Biochemist: A cysteine tucked between a proline and a glycine stands out in a loop of our target, the NIF system FeS cluster assembly NifU N-terminal domain-containing protein.

The target sequence is: MSKIVELLKKSGYSKKAIEYFVKKTNVGEIKDASVFFSFTGPCGDTIEIYLKIKHGIIKQAKFQATGCAGAFASGSALCEIIKGKTLDQAKNIKKQEIIKSLGGLPGLKIHCACLAKTTLNKAIEKYLK

The starting minibinder is: GPREAAARKLRLMHEQHRSHTIEYIAIARNDGLSRRVTRRNAARRRRVHMRKVREFIREARAAQ

A model of the two together, with the target as the first chain:
């Protein structure tokens, strides 16, 4: 077991959140993305979301993050949830859905779900302008 | 009271910053970022944090 996995277990991350983090689930860029947007939250963490959209449906979603494992786990989970959704469905995803899909987040990391959700909403807003 | 609520918020801000910094450093190092660049980035994040702390304290005092 790596030192970083031990740190994340000690910090209170769930098995699902650690699995997403270790596997780098949905981490990456989309070179021909329909839109991307980068947002840095008050904590200093950054999430950048890339969307490939066809006929108002999110076909691909990837992200990059700089910061804590909560930002990575939240980005992984949100990108997984929104694949195949319409833009309206994606805008209506609540941060609690992100947290629930992860099996929870440590209390100090709840705001990372907000960061991911805000970044998504700003990306969708940019696309619809 | 208001002073106790402000003190709790300040403690939370420091706890969040510490937790994010520990994880940032561990993740950056695991991903191959040099010690020097990692320390420089962590220092920048701390400077931003302390600016927010000073602003919070100023706002809390003005509300007294």
């Amino acid at each position: 077991m790596s030192k970083i996995v031990e740190l994340l277990k000690k910090s209170g991350y769930s098995k699902k959140a650690i699995e997403y983090f270790v596997k780098k689930t949905n981490v990456g860029e989309i070179k021909d993305a329909s839109v991307f947007f980068s947002f840095t939250g008050p904590c200093g963490d950054t999430i950048e979301i890339y969307l490939k959209i066809k006929h108002g449906i999110i076909k691909q979603a990837k992200f990059q993050a700089t910061g804590c494992a909560g930002a990575f786990a939240s980005g992984s989970a949100l990108c997984e949830i929104i694949k195949g959704k319409t833009l309206d469905q994606a805008k209506n995803i609540k941060k609690q859905e992100i947290i629930k899909s992860l099996g929870g987040l440590p209390g100090l990391k709840i705001h990372c779900a907000c960061l991911a959700k805000t970044t998504l909403n700003k990306a969708i807003e940019k696309y619809l302008k | 009271g208001p002073r106790e609520a402000a003190a709790r918020k300040l403690r939370l801000m420091h706890e969040q910053h510490r937790s994010h910094t520990i994880e940032y450093i561990a993740i950056a190092r695991n991903d191959g970022l040099s010690r020097r660049v990692t320390r420089r980035n962590a220092a920048r994040r701390r400077r931003v944090h302390m600016r927010k702390v000073r602003e919070f304290i100023r706002e809390a005092r003005a509300a007294q």

Structural biologist: That is the target's Cys43, and its Cys68 lies in another loop of the site, which two binder helices face. Every structure and binding outcome here comes from a model, not a measurement. Each variant is compared with the incumbent, the best design so far.

Biochemist: Before I order p.Glu15Asn, p.Ile27Leu and p.Asp31Leu together, do they hurt binding?

Structural biologist: Yes, predicted binding suffers badly. In the binder's first helix, Glu15 rests on target Leu108, Ile27 nestles against target Phe21, Cys68, Ala69 and Phe72, and Asp31 forms a salt bridge with target Lys24. Leucine cannot supply that charge, but the variant has no reliable placement, and no single replacement can be blamed.

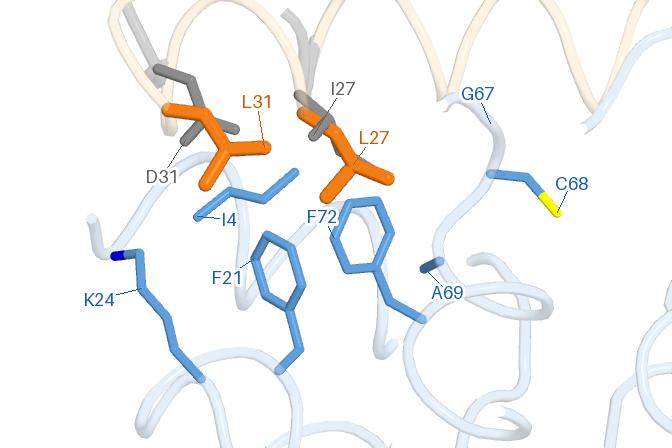
p.Ile27Leu and p.Asp31Leu near target Phe21, Lys24 and Phe72, with old side chains gray, new ones orange and target residues blue. Dashes in these pictures mark polar contacts in a single prediction; the discussion ignores those that don't recur across predictions.

Biochemist: If p.Ile27Thr is the only difference, does binding stay the same?

Structural biologist: Yes, roughly, in the prediction. Threonine, branched like isoleucine, keeps target Phe21, Ala69 and Phe72, loses Cys68 and hydrogen-bonds to the Gly67 backbone. The polar gain may offset the lost packing. Ile27 stays.

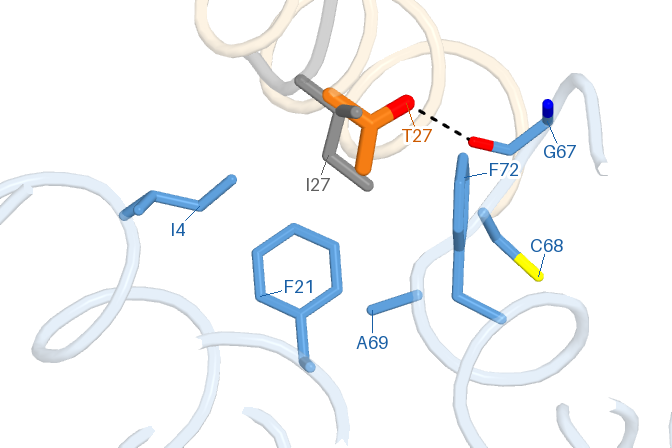
p.Ile27Thr beside target Phe21, Gly67, Ala69 and Phe72.

Biochemist: What do you expect from p.Leu12Val, p.Gln16Met and p.Tyr24Ser, all in the first helix?

Structural biologist: Probably weaker binding. Leu12 only grazes target Leu108, and valine makes no lasting contact. Met16 still touches target His111 but loses glutamine's hydrogen bond to it and the contact with Leu108. Ser24 keeps target Gly67 but lets go of Thr66. Any of these losses could contribute.

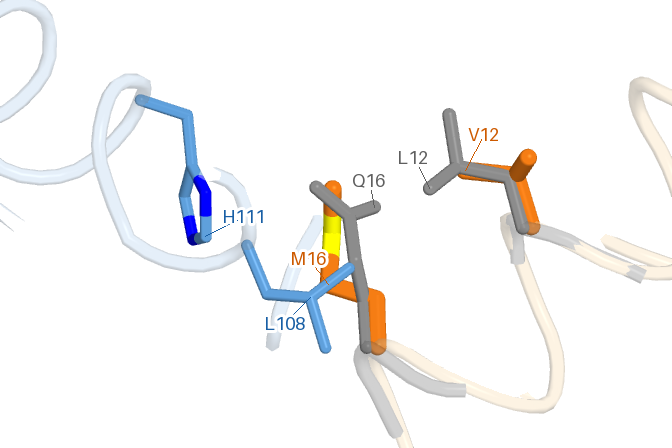
p.Gln16Met and p.Leu12Val with target Leu108 and His111.

Biochemist: Is the p.Glu23Phe variant going to bind worse?

Structural biologist: Yes, far worse by prediction. From the first helix, Glu23 lies against target Tyr13 and Cys68, hydrogen-bonds to Tyr13 and the Ala69 backbone, and pairs with Lys109. Phenylalanine offers neither the hydrogen bonds nor the charge, which may be why the model finds no convincing arrangement.

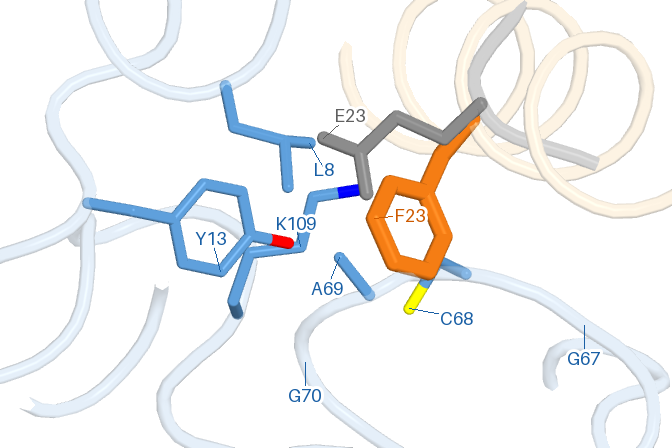
p.Glu23Phe, laid onto the earlier design's pose, among target Tyr13, Ala69 and Lys109.

Biochemist: Before p.Glu15Arg goes on the order sheet, does it hurt?

Structural biologist: No, it is predicted to be essentially neutral. Both side chains lean on target Leu108, presumably through their hydrocarbon stems, so charge seems to matter little here. Glu15 stays.

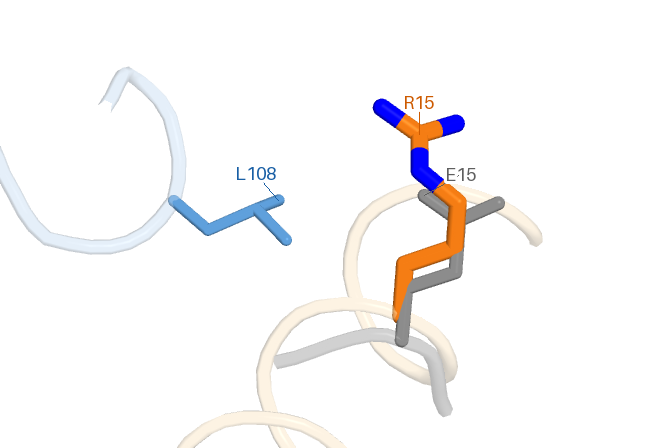
p.Glu15Arg next to target Leu108.

Biochemist: With p.Ile22Phe alone, does binding remain the same?

Structural biologist: No, the model has it decreasing. Either residue in this first-helix position touches target Leu7, and binder His20 even gains a hydrogen bond to the target's Leu108 backbone. The contacts don't explain the loss.

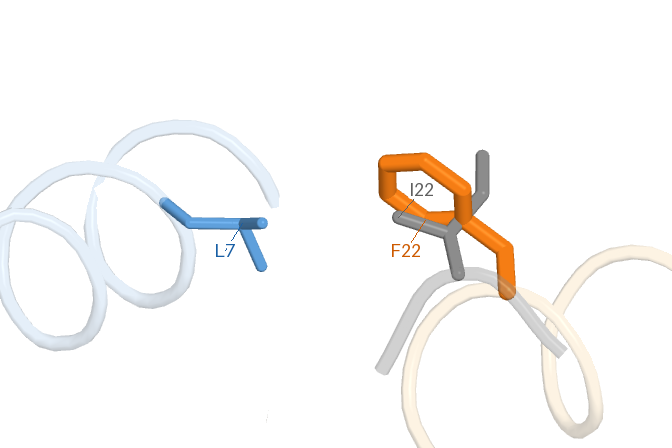
p.Ile22Phe next to target Leu7.

Biochemist: What should p.Lys52Pro, in the second helix, do to binding?

Structural biologist: Probably weaken it greatly. Lys52 rests against target Pro42, whereas proline holds no stable contact. Lacking an amide hydrogen, it may also distort the helix. Binder His49 picks up target Cys43, apparently without compensating.

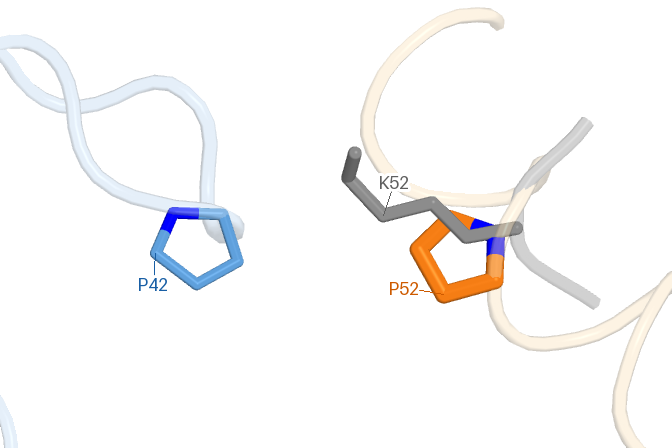
p.Lys52Pro near target Pro42.

Biochemist: Is the p.Lys52Tyr variant going to bind worse?

Structural biologist: No, it is predicted to bind better. Tyrosine keeps target Pro42, adds Gly41 and hydrogen-bonds to the Thr40 backbone. Glycine leaves the main chain exposed, which plausibly suits a flat ring with a polar tip. Elsewhere, binder His17 gains target Cys43, while binder Gln16 and His20 lose hydrogen bonds to target His111. This becomes the incumbent.

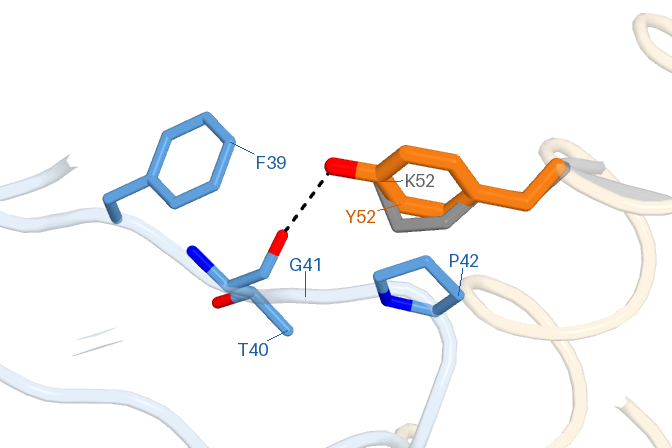
p.Lys52Tyr at target Thr40, Gly41 and Pro42, with the old binder laid onto the new pose.

Biochemist: Before I order p.His20Ser, p.Asp31Glu and p.Arg45Met together, do they hurt?

Structural biologist: No, the prediction is that they help. In the first helix, Ser20 keeps histidine's hydrogen bond to target Asp45 while shedding its other contacts. Asp31 has no steady partner in the incumbent, and the longer glutamate restores the salt bridge to target Lys24. In the second helix, Met45 retains target Gly44 but gives up arginine's backbone hydrogen bonds and its salt bridge to target Asp45. The credit can't be divided, and all three enter the new incumbent.

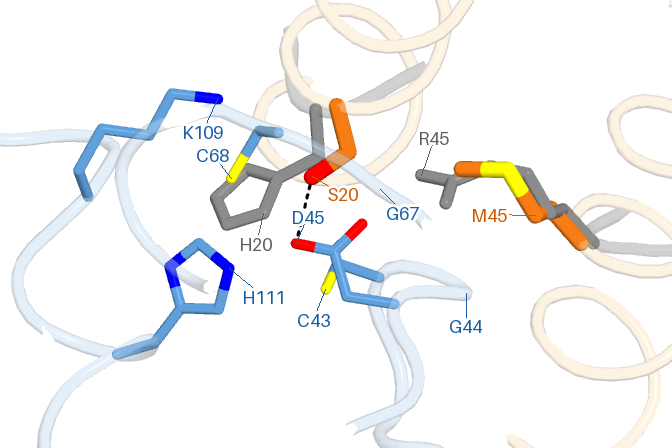
p.His20Ser and p.Arg45Met around target Cys43, Gly44 and Asp45.

Biochemist: If p.Gln16Glu, p.Met45Leu and p.Tyr52His are the only differences, is binding unchanged?

Structural biologist: No, computed binding falls sharply. Glu16 adds target Leu108 to His111, and Leu45 still meets target Gly44. His52 keeps target Pro42 but loses Gly41 and the bond to Thr40. That is the visible loss, though this combination cannot isolate it.

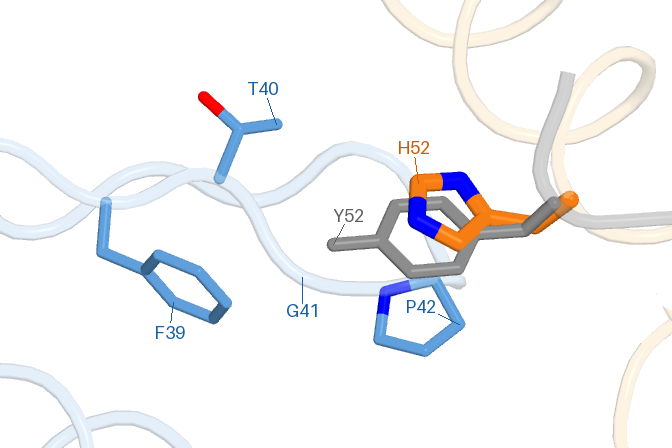
p.Tyr52His beside target Thr40, Gly41 and Pro42.

Biochemist: What do you expect from p.Gln16Glu with p.Asn30Asp and p.Val37Arg?

Structural biologist: Probably no change in binding. Glu16 again touches target Leu108 and His111, Asp30 in the first helix meets target Ile4 as asparagine does, and second-helix position 37 stays clear of the target. The new charges seem tolerated together, but none is kept.

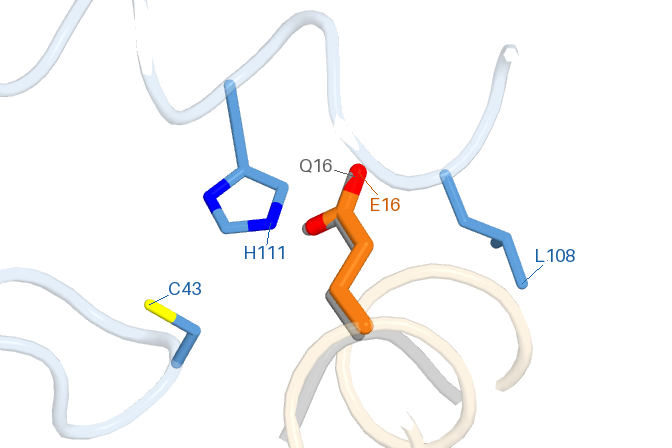
p.Gln16Glu near target Cys43, Leu108 and His111.

Biochemist: Is a variant with p.Gln16Glu, p.Glu23Asp and p.Tyr52His going to bind worse?

Structural biologist: Yes, much worse, the model says. Glu16 stays on target His111. Asp23 keeps glutamate's polar bonds but no longer lies against target Tyr13, and His52 again loses target Thr40 and Gly41. Shorter side chains on both helices may each cost something.

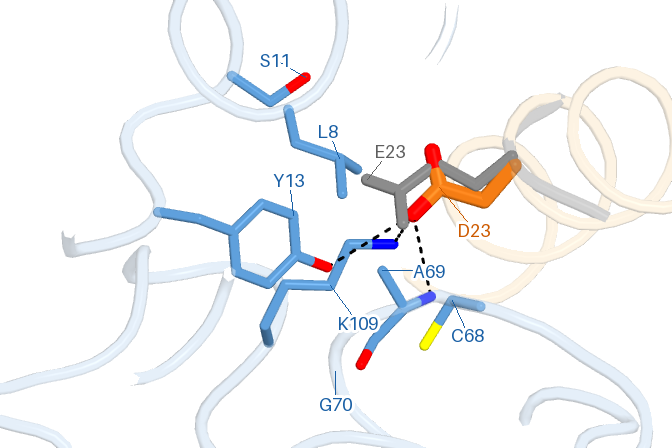
p.Glu23Asp among target Tyr13, Cys68, Ala69 and Lys109.

Biochemist: Before I add p.Ser19Glu to the order, does it hurt?

Structural biologist: No, it is about neutral in the prediction. This first-helix position trades serine's hydrogen bond to target Lys109 for contact with Leu108, apparently an even exchange. No salt bridge appears despite the nearby lysine, and Ser19 stays.

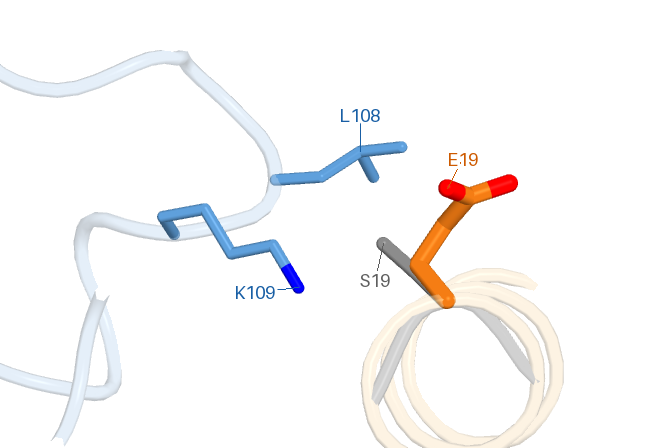
p.Ser19Glu with target Leu108 and Lys109.

Biochemist: With only p.His17Pro, does binding remain the same?

Structural biologist: No, it is expected to drop steeply. His17 touches target Cys43 and hydrogen-bonds to its backbone. Proline keeps the touch without the bond, and probably strains the middle of the first helix too.

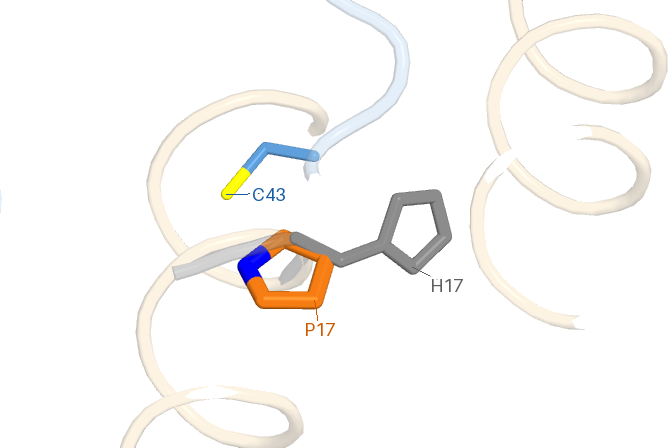
p.His17Pro next to target Cys43.

Biochemist: What should p.Gln16Tyr, p.Tyr24Arg and p.Arg44Lys do together?

Structural biologist: Probably weaken binding a great deal. Tyr16 adds target Leu108 to His111, and Arg24 keeps target Thr66 and Gly67. In the second helix, Arg44 only brushes target Thr40, Thr46 and Thr66, and lysine has no lasting partner. Such modest contact changes don't account for the drop.

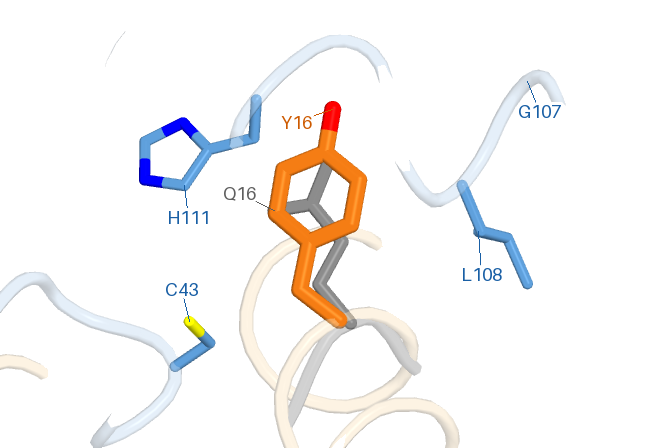
p.Gln16Tyr near target Leu108 and His111.

Biochemist: Is p.Tyr52His on its own going to bind worse?

Structural biologist: Yes, worse by prediction. Histidine holds target Pro42 but misses Gly41 and the Thr40 backbone, suggesting that tyrosine's reach and hydroxyl matter. The loss is milder than in either combination containing it, so the accompanying replacements probably contribute there.

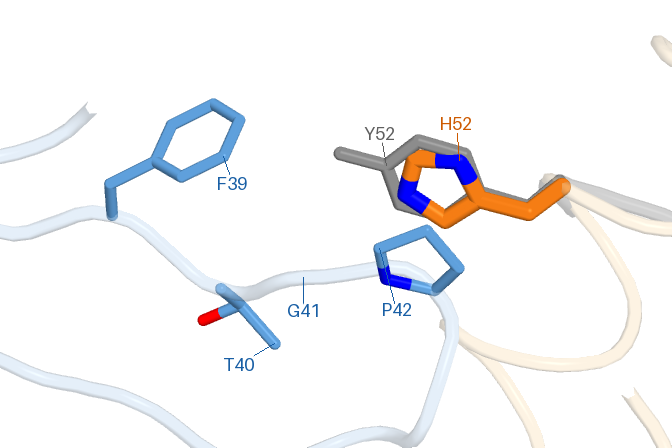
p.Tyr52His beside target Thr40, Gly41 and Pro42.

Biochemist: Before I order p.Gln16Thr, p.Glu23Trp and p.Tyr52Asn together, do they hurt?

Structural biologist: Yes, modelled binding suffers severely. Thr16 adds target Cys43 to His111. Trp23 spreads over target Ile4, Leu7, Leu8, Tyr13, Cys68 and Ala69 but forms none of glutamate's polar bonds. Asn52 bonds to the target's Pro42 backbone and leaves Thr40 and Gly41. The blame can't be assigned, but broader packing doesn't rescue this combination.

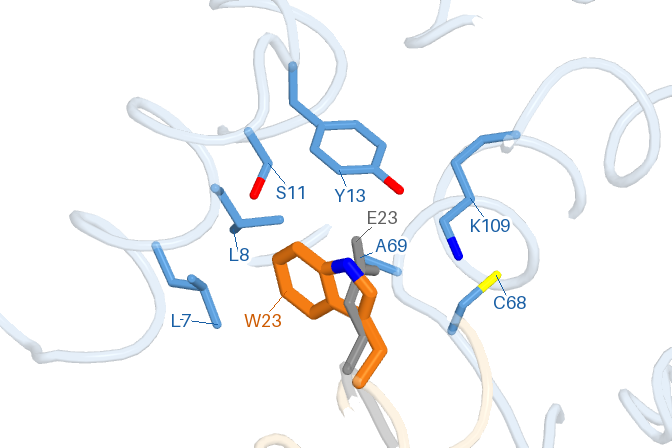
p.Glu23Trp among target Leu7, Leu8, Tyr13 and Lys109.

Biochemist: If p.Ser20Phe, p.Met45Ser and p.Val48Ser are the only differences, does binding hold steady?

Structural biologist: No, the predicted decrease is large. Phe20 touches target Cys43, Gly44, Asp45 and Gly67 but cannot keep serine's hydrogen bond to Asp45. Ser45 stays on target Gly44 and adds a backbone bond, while Ser48, in the second helix, only skims the target Thr40 that valine rests on. Crowding and lost nonpolar contact are both plausible causes.

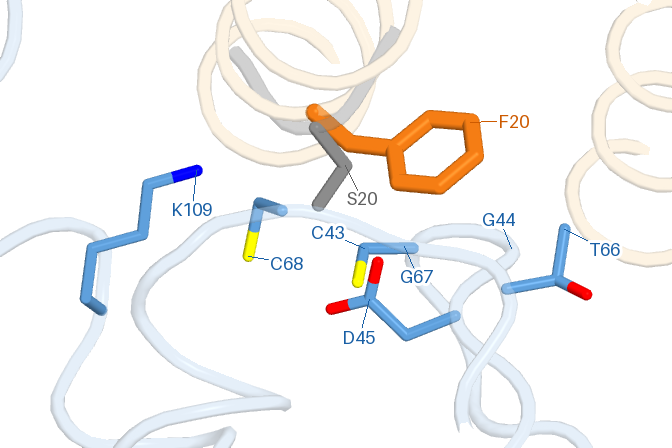
p.Ser20Phe among target Cys43, Gly44, Asp45 and Gly67.

Biochemist: What do you expect p.Glu23Asp to do alone?

Structural biologist: Probably weaken binding. Aspartate keeps its bonds to target Tyr13 and Lys109 and still touches Cys68, but loses the packing against Tyr13 and the Ala69 backbone bond. Only the packing is missing from both aspartate variants, which suggests that glutamate's extra methylene matters as well as its charge.

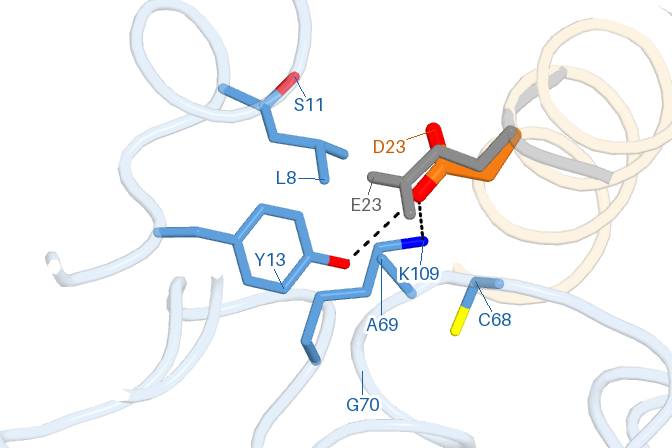
p.Glu23Asp among target Tyr13, Cys68, Ala69 and Lys109.

Biochemist: Which design is best overall?

Structural biologist: The one carrying p.His20Ser, p.Asp31Glu, p.Arg45Met and p.Lys52Tyr. It is predicted to bind far better than the start, with a confidently modelled interface.

Its sequence is: GPREAAARKLRLMHEQHRSSTIEYIAIARNEGLSRRVTRRNAARMRRVHMRYVREFIREARAAQ

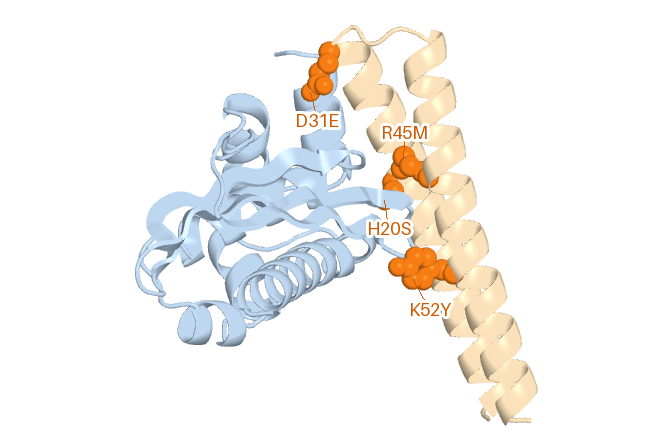
The whole final complex, with the target pale blue, the binder pale orange and side chains that differ from the start as orange spheres.

Biochemist: So what does this target want from a binder?

Structural biologist: The predictions favor glutamate at binder position 23, long enough to lie against target Tyr13 while bonding to Tyr13, Ala69 and Lys109. They favor tyrosine at 52, covering target Gly41 and Pro42 and reaching the Thr40 backbone. Binder His17 bonds to the target's Cys43 backbone, and position 27 takes isoleucine or threonine against target Phe21 and Ala69.

Small, polar Ser20 at target Asp45, acidic Glu31 at target Lys24 and nonpolar Met45 at target Gly44 are favored as a group. Binder Tyr24 and Val48 supply packing, though neither is varied alone, and positions 15 and 19 seem more forgiving. The predictions argue against proline at 17 or 52, histidine at 52, phenylalanine at 22, and either an aromatic ring or a shorter acid at 23.